# Fitting an antibody Fv to a MarR family regulator

This site posed a mixed chemical problem. Small alanines, a glycine and two prolines offered shallow surfaces and backbone groups, while charged side chains around them needed water or a suitable partner. The target was a MarR family transcriptional regulator from Desulfovibrionaceae. All structures and outcomes here were computed by a predictive model, and none was measured.

Target sequence: MRDFDDVMPLFMTLGAVLTTFARIERRPVDFGLGVTLYPAEVHMLSALDLAGGAGVTGLAASCGVTKGAVSQMVKRLAAKGLVAREPDEPRGRVVLTPLGQAVSRAHFEFHKAHDREFLDYLRGLSEQDYAVCREMCRRMKAWMEAYPE

Starting Fv: VH: DVQLQESGPSLVKPSQTLSLTCSVTGDSITGNLWSWIRKFPGNRLEYMGFVVQEGVTYYNPSLKSRISITRDTSKNQYYLDLNSVTTEDTATYYCANEIFGYWGQGTLVTVSA VL: DIVLTQSPATLSVTPGNSVSLSCRASQSVRYYLHWYQQKSHESPRLLIKYASTRHSGIPSRFSGSGSGTDFTLSINSVETEDFGMYFCQQSDELNLTFGGGTKLEIK

HC and LC mark the antibody's heavy and light chains, each numbered sequentially. Residues without a chain label belong to the target. Each step was compared with the incumbent, the best design up to that point.

## Step 1: HC Gly31 to Asn, HC Asn32 to Gly, HC Phe100 to Leu

Predicted binding was stronger, and this variant became the incumbent. In CDR-H1, HC Asn31 packed against Ala84 and Arg85 and took over the hydrogen bond to the Arg85 backbone from position 32. HC Gly32 made a backbone-to-backbone bond with Ala78. In CDR-H3, leucine kept only Ala84 and Glu86 from phenylalanine's broader footprint. Better backbone pairing may have outweighed that loss, although no mutation was tested alone.

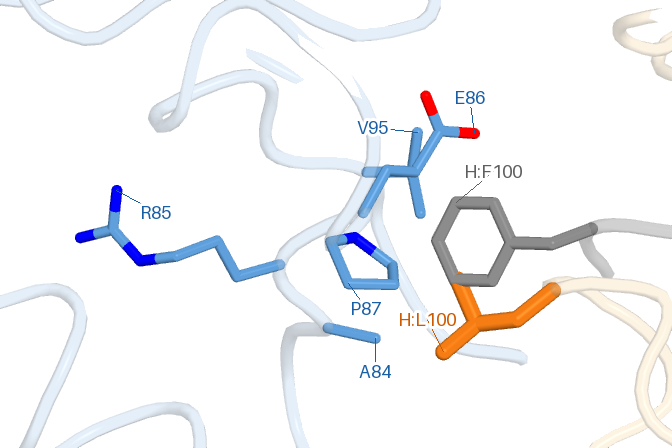
HC Phe100 to Leu beside target residues Ala84 to Pro87 and Val95, with the old side chain gray, the new one orange and the target blue. In every panel, a dashed line is a polar contact in that particular model; the description keeps to bonds found in a majority of the models.

## Step 2: LC Tyr31 to Trp

This CDR-L1 swap was predicted to be tolerated, leaving the incumbent in place. Tyrosine had hydrogen-bonded to the Asp49 backbone and rested on Gly52, whereas tryptophan only grazed both. Those contacts apparently contributed little.

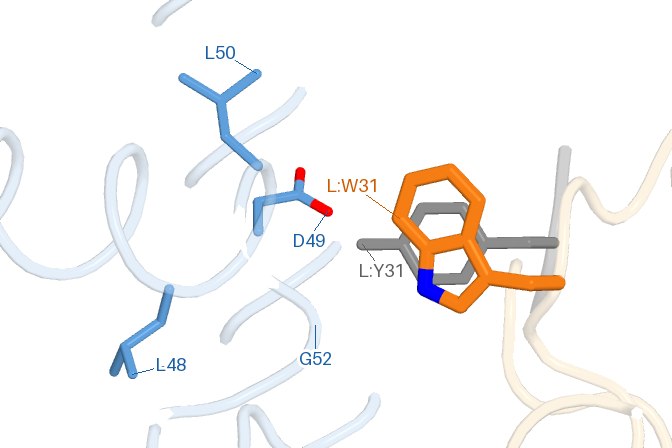
LC Tyr31 to Trp near target Asp49 and Gly52.

## Step 3: HC Asn31 to Phe, HC Leu100 to Thr, LC Ser91 to Asn

The trio was predicted to bind far worse and was dropped. HC Phe31 lay against Ala78 and Ala79, with no side-chain group able to bond to the Arg85 backbone. HC Thr100 traded Ala84 and Glu86 for Pro87, and HC Glu54 lost Ala79 and Lys80. LC Asn91, in CDR-L3, kept serine's contacts, so suspicion fell mainly on the heavy-chain mutations.

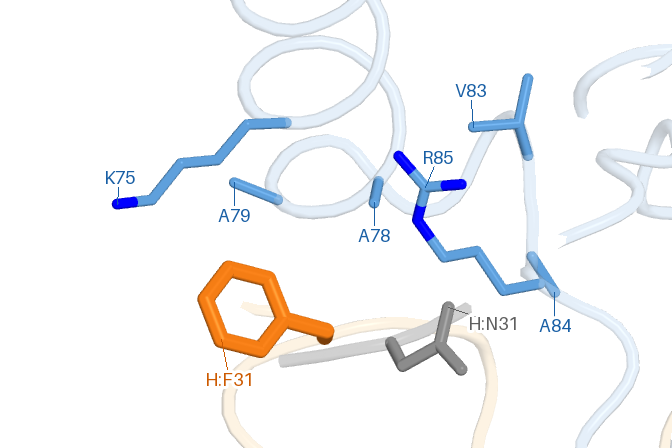
HC Asn31 to Phe with target Ala78, Ala79, Ala84 and Arg85.

## Step 4: LC Leu96 to Ser

Predicted binding was essentially unchanged, so the incumbent stayed. This CDR-L3 leucine had packed against Pro98, while serine made no lasting contact. LC Leu94 picked up Leu99, perhaps compensating.

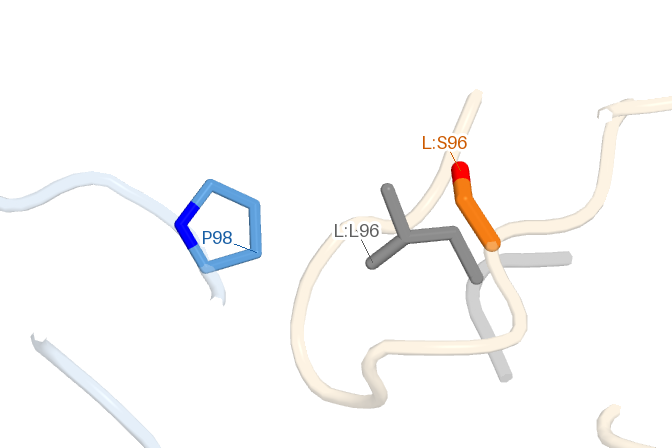
LC Leu96 to Ser beside target Pro98.

## Step 5: HC Val52 to Tyr, HC Gln53 to Leu, LC Arg30 to Glu

By the model, this variant was far less likely to bind, and it was discarded. No reliable pose emerged. In the incumbent's CDR-H2, HC Val52 sat against Lys80 and Gly81, and HC Gln53 brushed Ala79. LC Arg30, in CDR-L1, formed a salt bridge with Asp49. Tyrosine may have crowded the surface, or glutamate may have repelled Asp49.

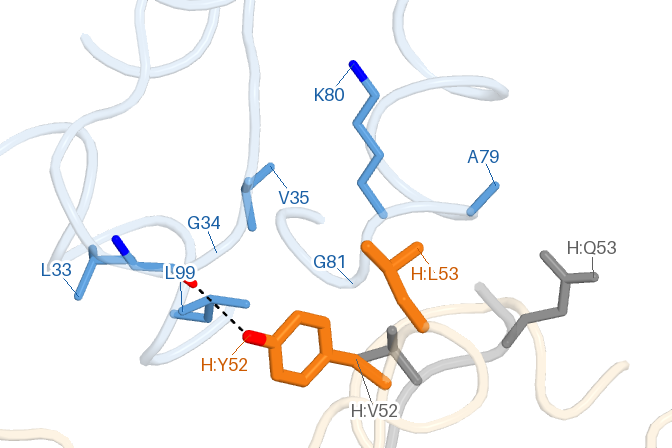
HC Val52 to Tyr and HC Gln53 to Leu near target Ala79, Lys80 and Gly81.

## Step 6: HC Val52 to Tyr, LC Asp92 to Leu, LC Leu94 to Trp

This combination badly underperformed in silico and was not kept. The model could not place it with confidence. In CDR-L3, leucine could not reproduce the salt bridge from LC Asp92 to Arg105, and tryptophan added bulk where LC Leu94 had skimmed Pro98 and Leu99. HC Tyr52 recurred from step 5, making it a suspect without isolating it.

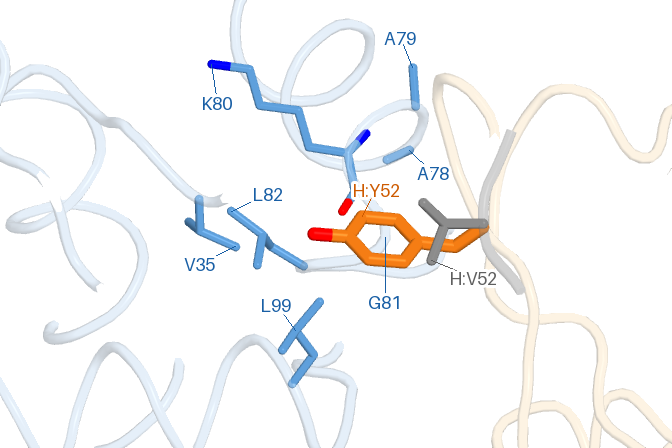
HC Val52 to Tyr, laid onto the earlier design's pose, near target Lys80 and Gly81.

## Step 7: LC Leu96 to Glu

Predicted binding was weaker, and leucine stayed. Glutamate scarcely reached Pro98, while HC Asn31 and HC Glu54 lost their hydrogen bonds to the target backbone. Since serine had been tolerated, lost packing alone seemed insufficient. A charge beside the nonpolar proline ring may have unsettled the pose.

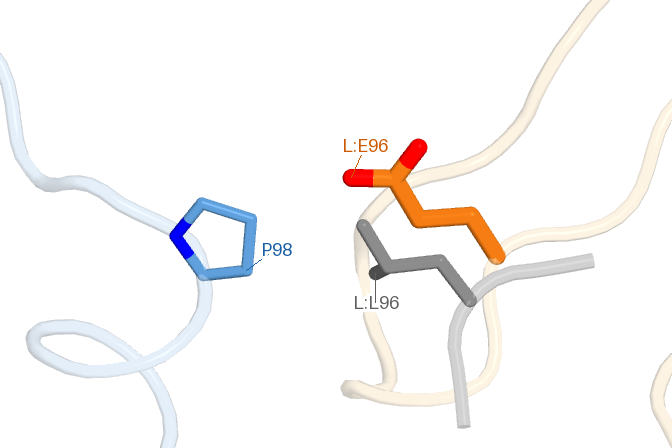
LC Leu96 to Glu beside target Pro98.

## Step 8: HC Thr30 to Phe, HC Gly32 to Asn, LC Ser91 to Tyr

These mutations were predicted to be neutral overall and were not adopted. In CDR-H1, HC Phe30 replaced a backbone bond to Ala79 with packing, and HC Asn32 kept the bond to Ala78. HC Asn31 switched from the Arg85 backbone to that of Ala79. LC Tyr91 gave up the bond to Gln101 but bonded to the target's Leu96 backbone and covered Thr97 and Pro98. Gains and losses seemingly cancelled.

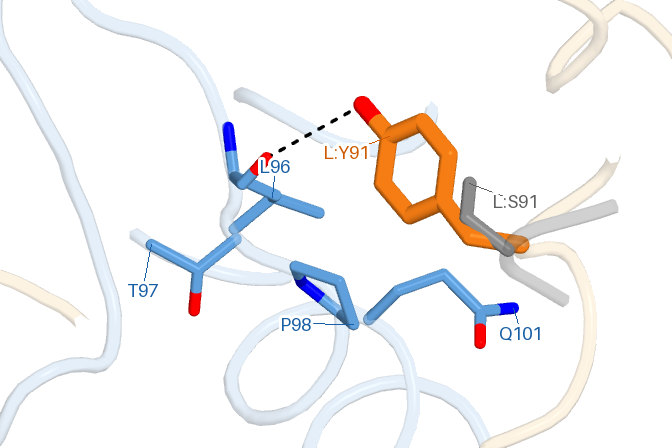
LC Ser91 to Tyr with target Leu96, Thr97, Pro98 and Gln101.

## Step 9: HC Ile99 to Arg, LC Arg30 to His, LC Tyr32 to Phe

The set was predicted to be severely damaging, so the incumbent stood. With no trustworthy pose, only the old contacts offered clues. HC Ile99, in CDR-H3, had packed against Thr97 and Pro98, where arginine might have buried a charge. The CDR-L1 mutations removed the guanidinium and hydroxyl that had engaged Asp49.

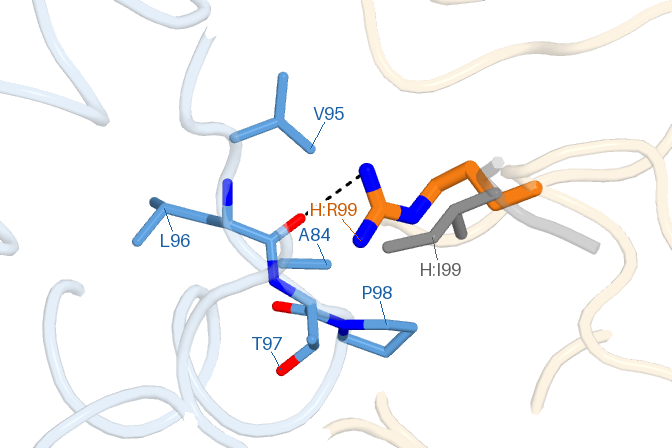
HC Ile99 to Arg near target Val95, Thr97 and Pro98.

## Step 10: HC Gly32 to Lys, HC Tyr102 to Met, LC Leu96 to Gln

This variant was predicted to bind worse and was set aside. HC Lys32 lost the backbone bond to Ala78, and HC Asn31 let go of Ala84 and Arg85. In CDR-H3, HC Met102 hardly met Pro87, against which tyrosine had packed. LC Gln96 still covered Pro98, so the heavy-chain losses seemed the likelier cause.

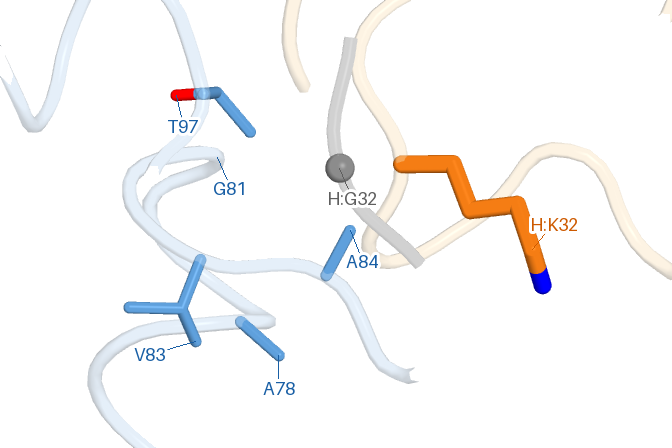
HC Gly32 to Lys near target Ala78, Gly81 and Ala84.

## Step 11: LC Tyr32 to Ala

The alanine variant outperformed the incumbent in silico and replaced it. Tyrosine's hydrogen bond to Asp49 and packing on Gln101 disappeared, as did the LC Arg30 salt bridge. However, LC Tyr50 in CDR-L2 now bonded to the target's Leu96 backbone and packed against Gln101, while HC Ile99 shifted from Pro98 to Val95. Removing the ring may have let its neighbors settle differently.

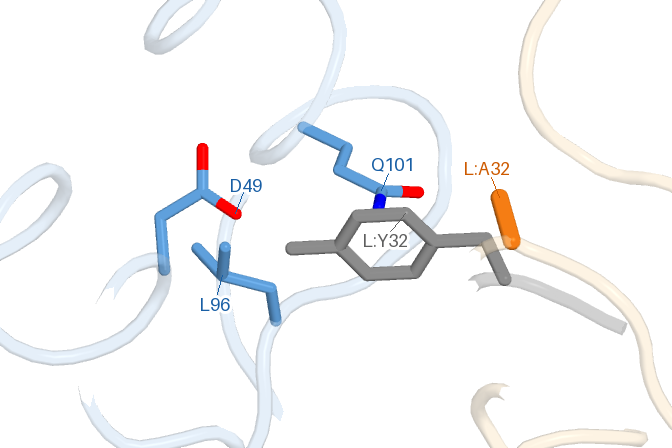
LC Tyr32 to Ala with target Asp49, Leu96 and Gln101.

## Step 12: HC Thr30 to Ser, HC Gln53 to Tyr, HC Val56 to Thr

Together these were predicted to be advantageous, and all were carried forward. HC Ser30 preserved the backbone bond to Ala79. In CDR-H2, HC Tyr53 packed against Ala79, which glutamine had merely brushed, and HC Thr56 stayed marginal, near Gly34. An aromatic ring over alanine's methyl group was a plausible benefit, but its share was not isolated.

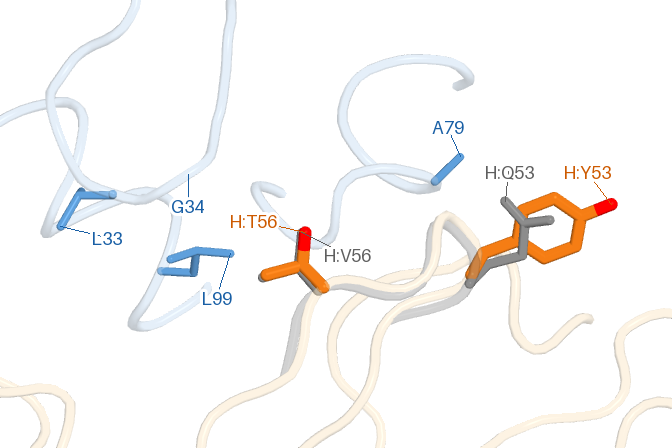
HC Val56 to Thr and HC Gln53 to Tyr near target Leu33, Gly34, Ala79 and Leu99.

## Step 13: HC Val52 to Thr, LC Ala32 to Tyr, LC Glu93 to Phe

The variant was about as likely to bind, by the model, and the incumbent remained. HC Thr52, shaped like valine, kept Lys80 and Gly81. Restoring LC Tyr32 recovered the Asp49 contacts but cost the LC Tyr50 bond to the target backbone. In CDR-L3, LC Phe93 packed against Arg105, where glutamate had made no lasting contact. That addition may have offset the returning tyrosine.

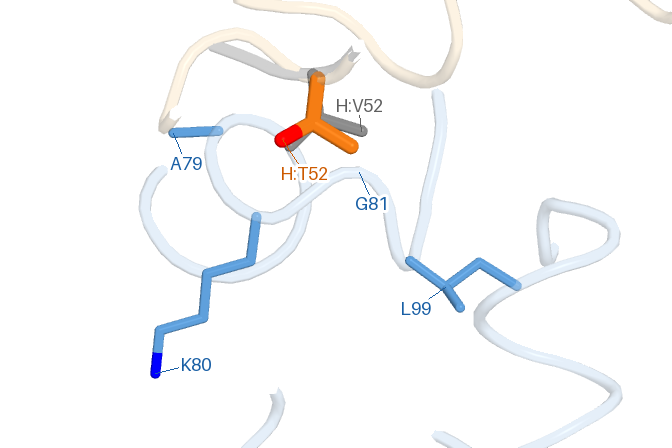
HC Val52 to Thr with target Ala79, Lys80, Gly81 and Leu99.

## Step 14: LC Tyr31 to Arg

Predicted binding held level, and tyrosine was retained. It had been hydrogen-bonding to Asp49 and Gln101, whereas arginine found no stable partner despite the nearby acid. As in step 2, this position appeared to matter little.

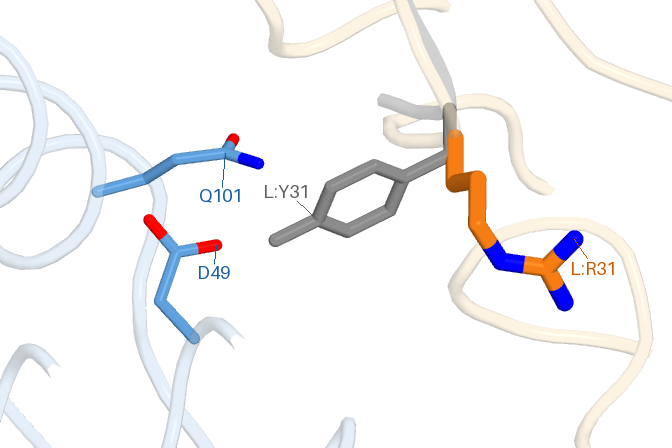
LC Tyr31 to Arg near target Asp49 and Gln101.

## Step 15: HC Leu33 to Ile, LC Lys49 to Pro, LC Leu96 to Val

Predicted binding was much weaker, and the mutations were rejected. The pose was too uncertain to interpret. HC Leu33, in CDR-H1, had nestled among Gly81, Thr97, Pro98 and Leu99, a fit that different branching might spoil. Proline removed the framework lysine that paired with Glu86 and may have distorted the backbone. Valine shortened the side chain facing Pro98, probably a lesser problem given step 4.

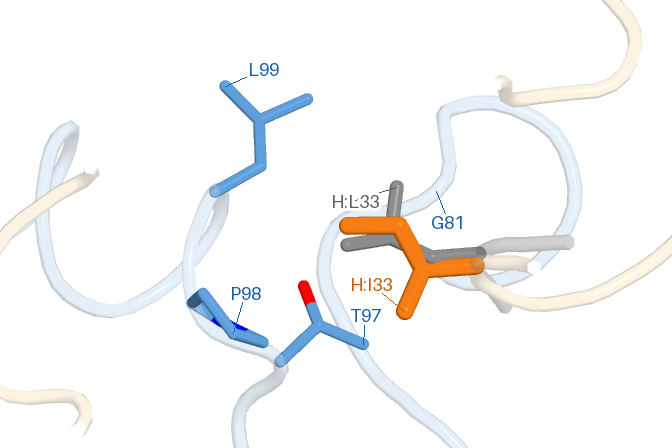
HC Leu33 to Ile with target Gly81, Thr97, Pro98 and Leu99.

## The resulting design

The best design came from step 12 and combined the mutations of steps 1, 11 and 12. It was predicted to bind far better than the starting Fv, with moderate confidence in the modelled interface.

Final Fv: VH: DVQLQESGPSLVKPSQTLSLTCSVTGDSISNGLWSWIRKFPGNRLEYMGFVVYEGTTYYNPSLKSRISITRDTSKNQYYLDLNSVTTEDTATYYCANEILGYWGQGTLVTVSA VL: DIVLTQSPATLSVTPGNSVSLSCRASQSVRYALHWYQQKSHESPRLLIKYASTRHSGIPSRFSGSGSGTDFTLSINSVETEDFGMYFCQQSDELNLTFGGGTKLEIK

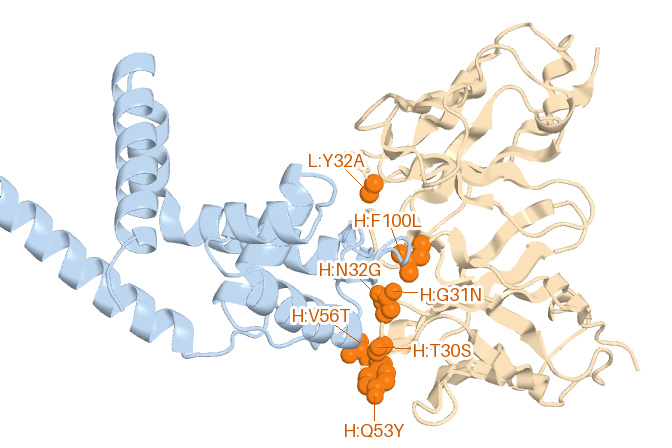
The whole final complex, with the target pale blue, the binder pale orange and side chains that differ from the start as orange spheres.

## What the predictions favored

The predictions favored hydrogen bonds to the target backbone at Ala78, Ala79 and Arg85, supplied by HC Ser30, HC Asn31, HC Gly32 and HC Glu54. The best design covered Val95 and Thr97 to Leu99 with aliphatic side chains, chiefly HC Leu33, HC Ile99 and LC Leu94. It placed tyrosines over Ala79 and Pro87 and a compact valine against Gly81.

Charges paired around this patch: HC Glu54 with Lys80, LC Lys49 with Glu86, and LC Asp92 with Arg105. A small residue at LC position 32 was favored, and contacts with Asp49 seemed dispensable.

The clearest single thing to avoid was glutamate at LC position 96, beside Pro98. Tyrosine at HC position 52, long basic residues at HC positions 32 and 99, and proline at LC position 49 also looked risky, although each was tested only alongside other mutations.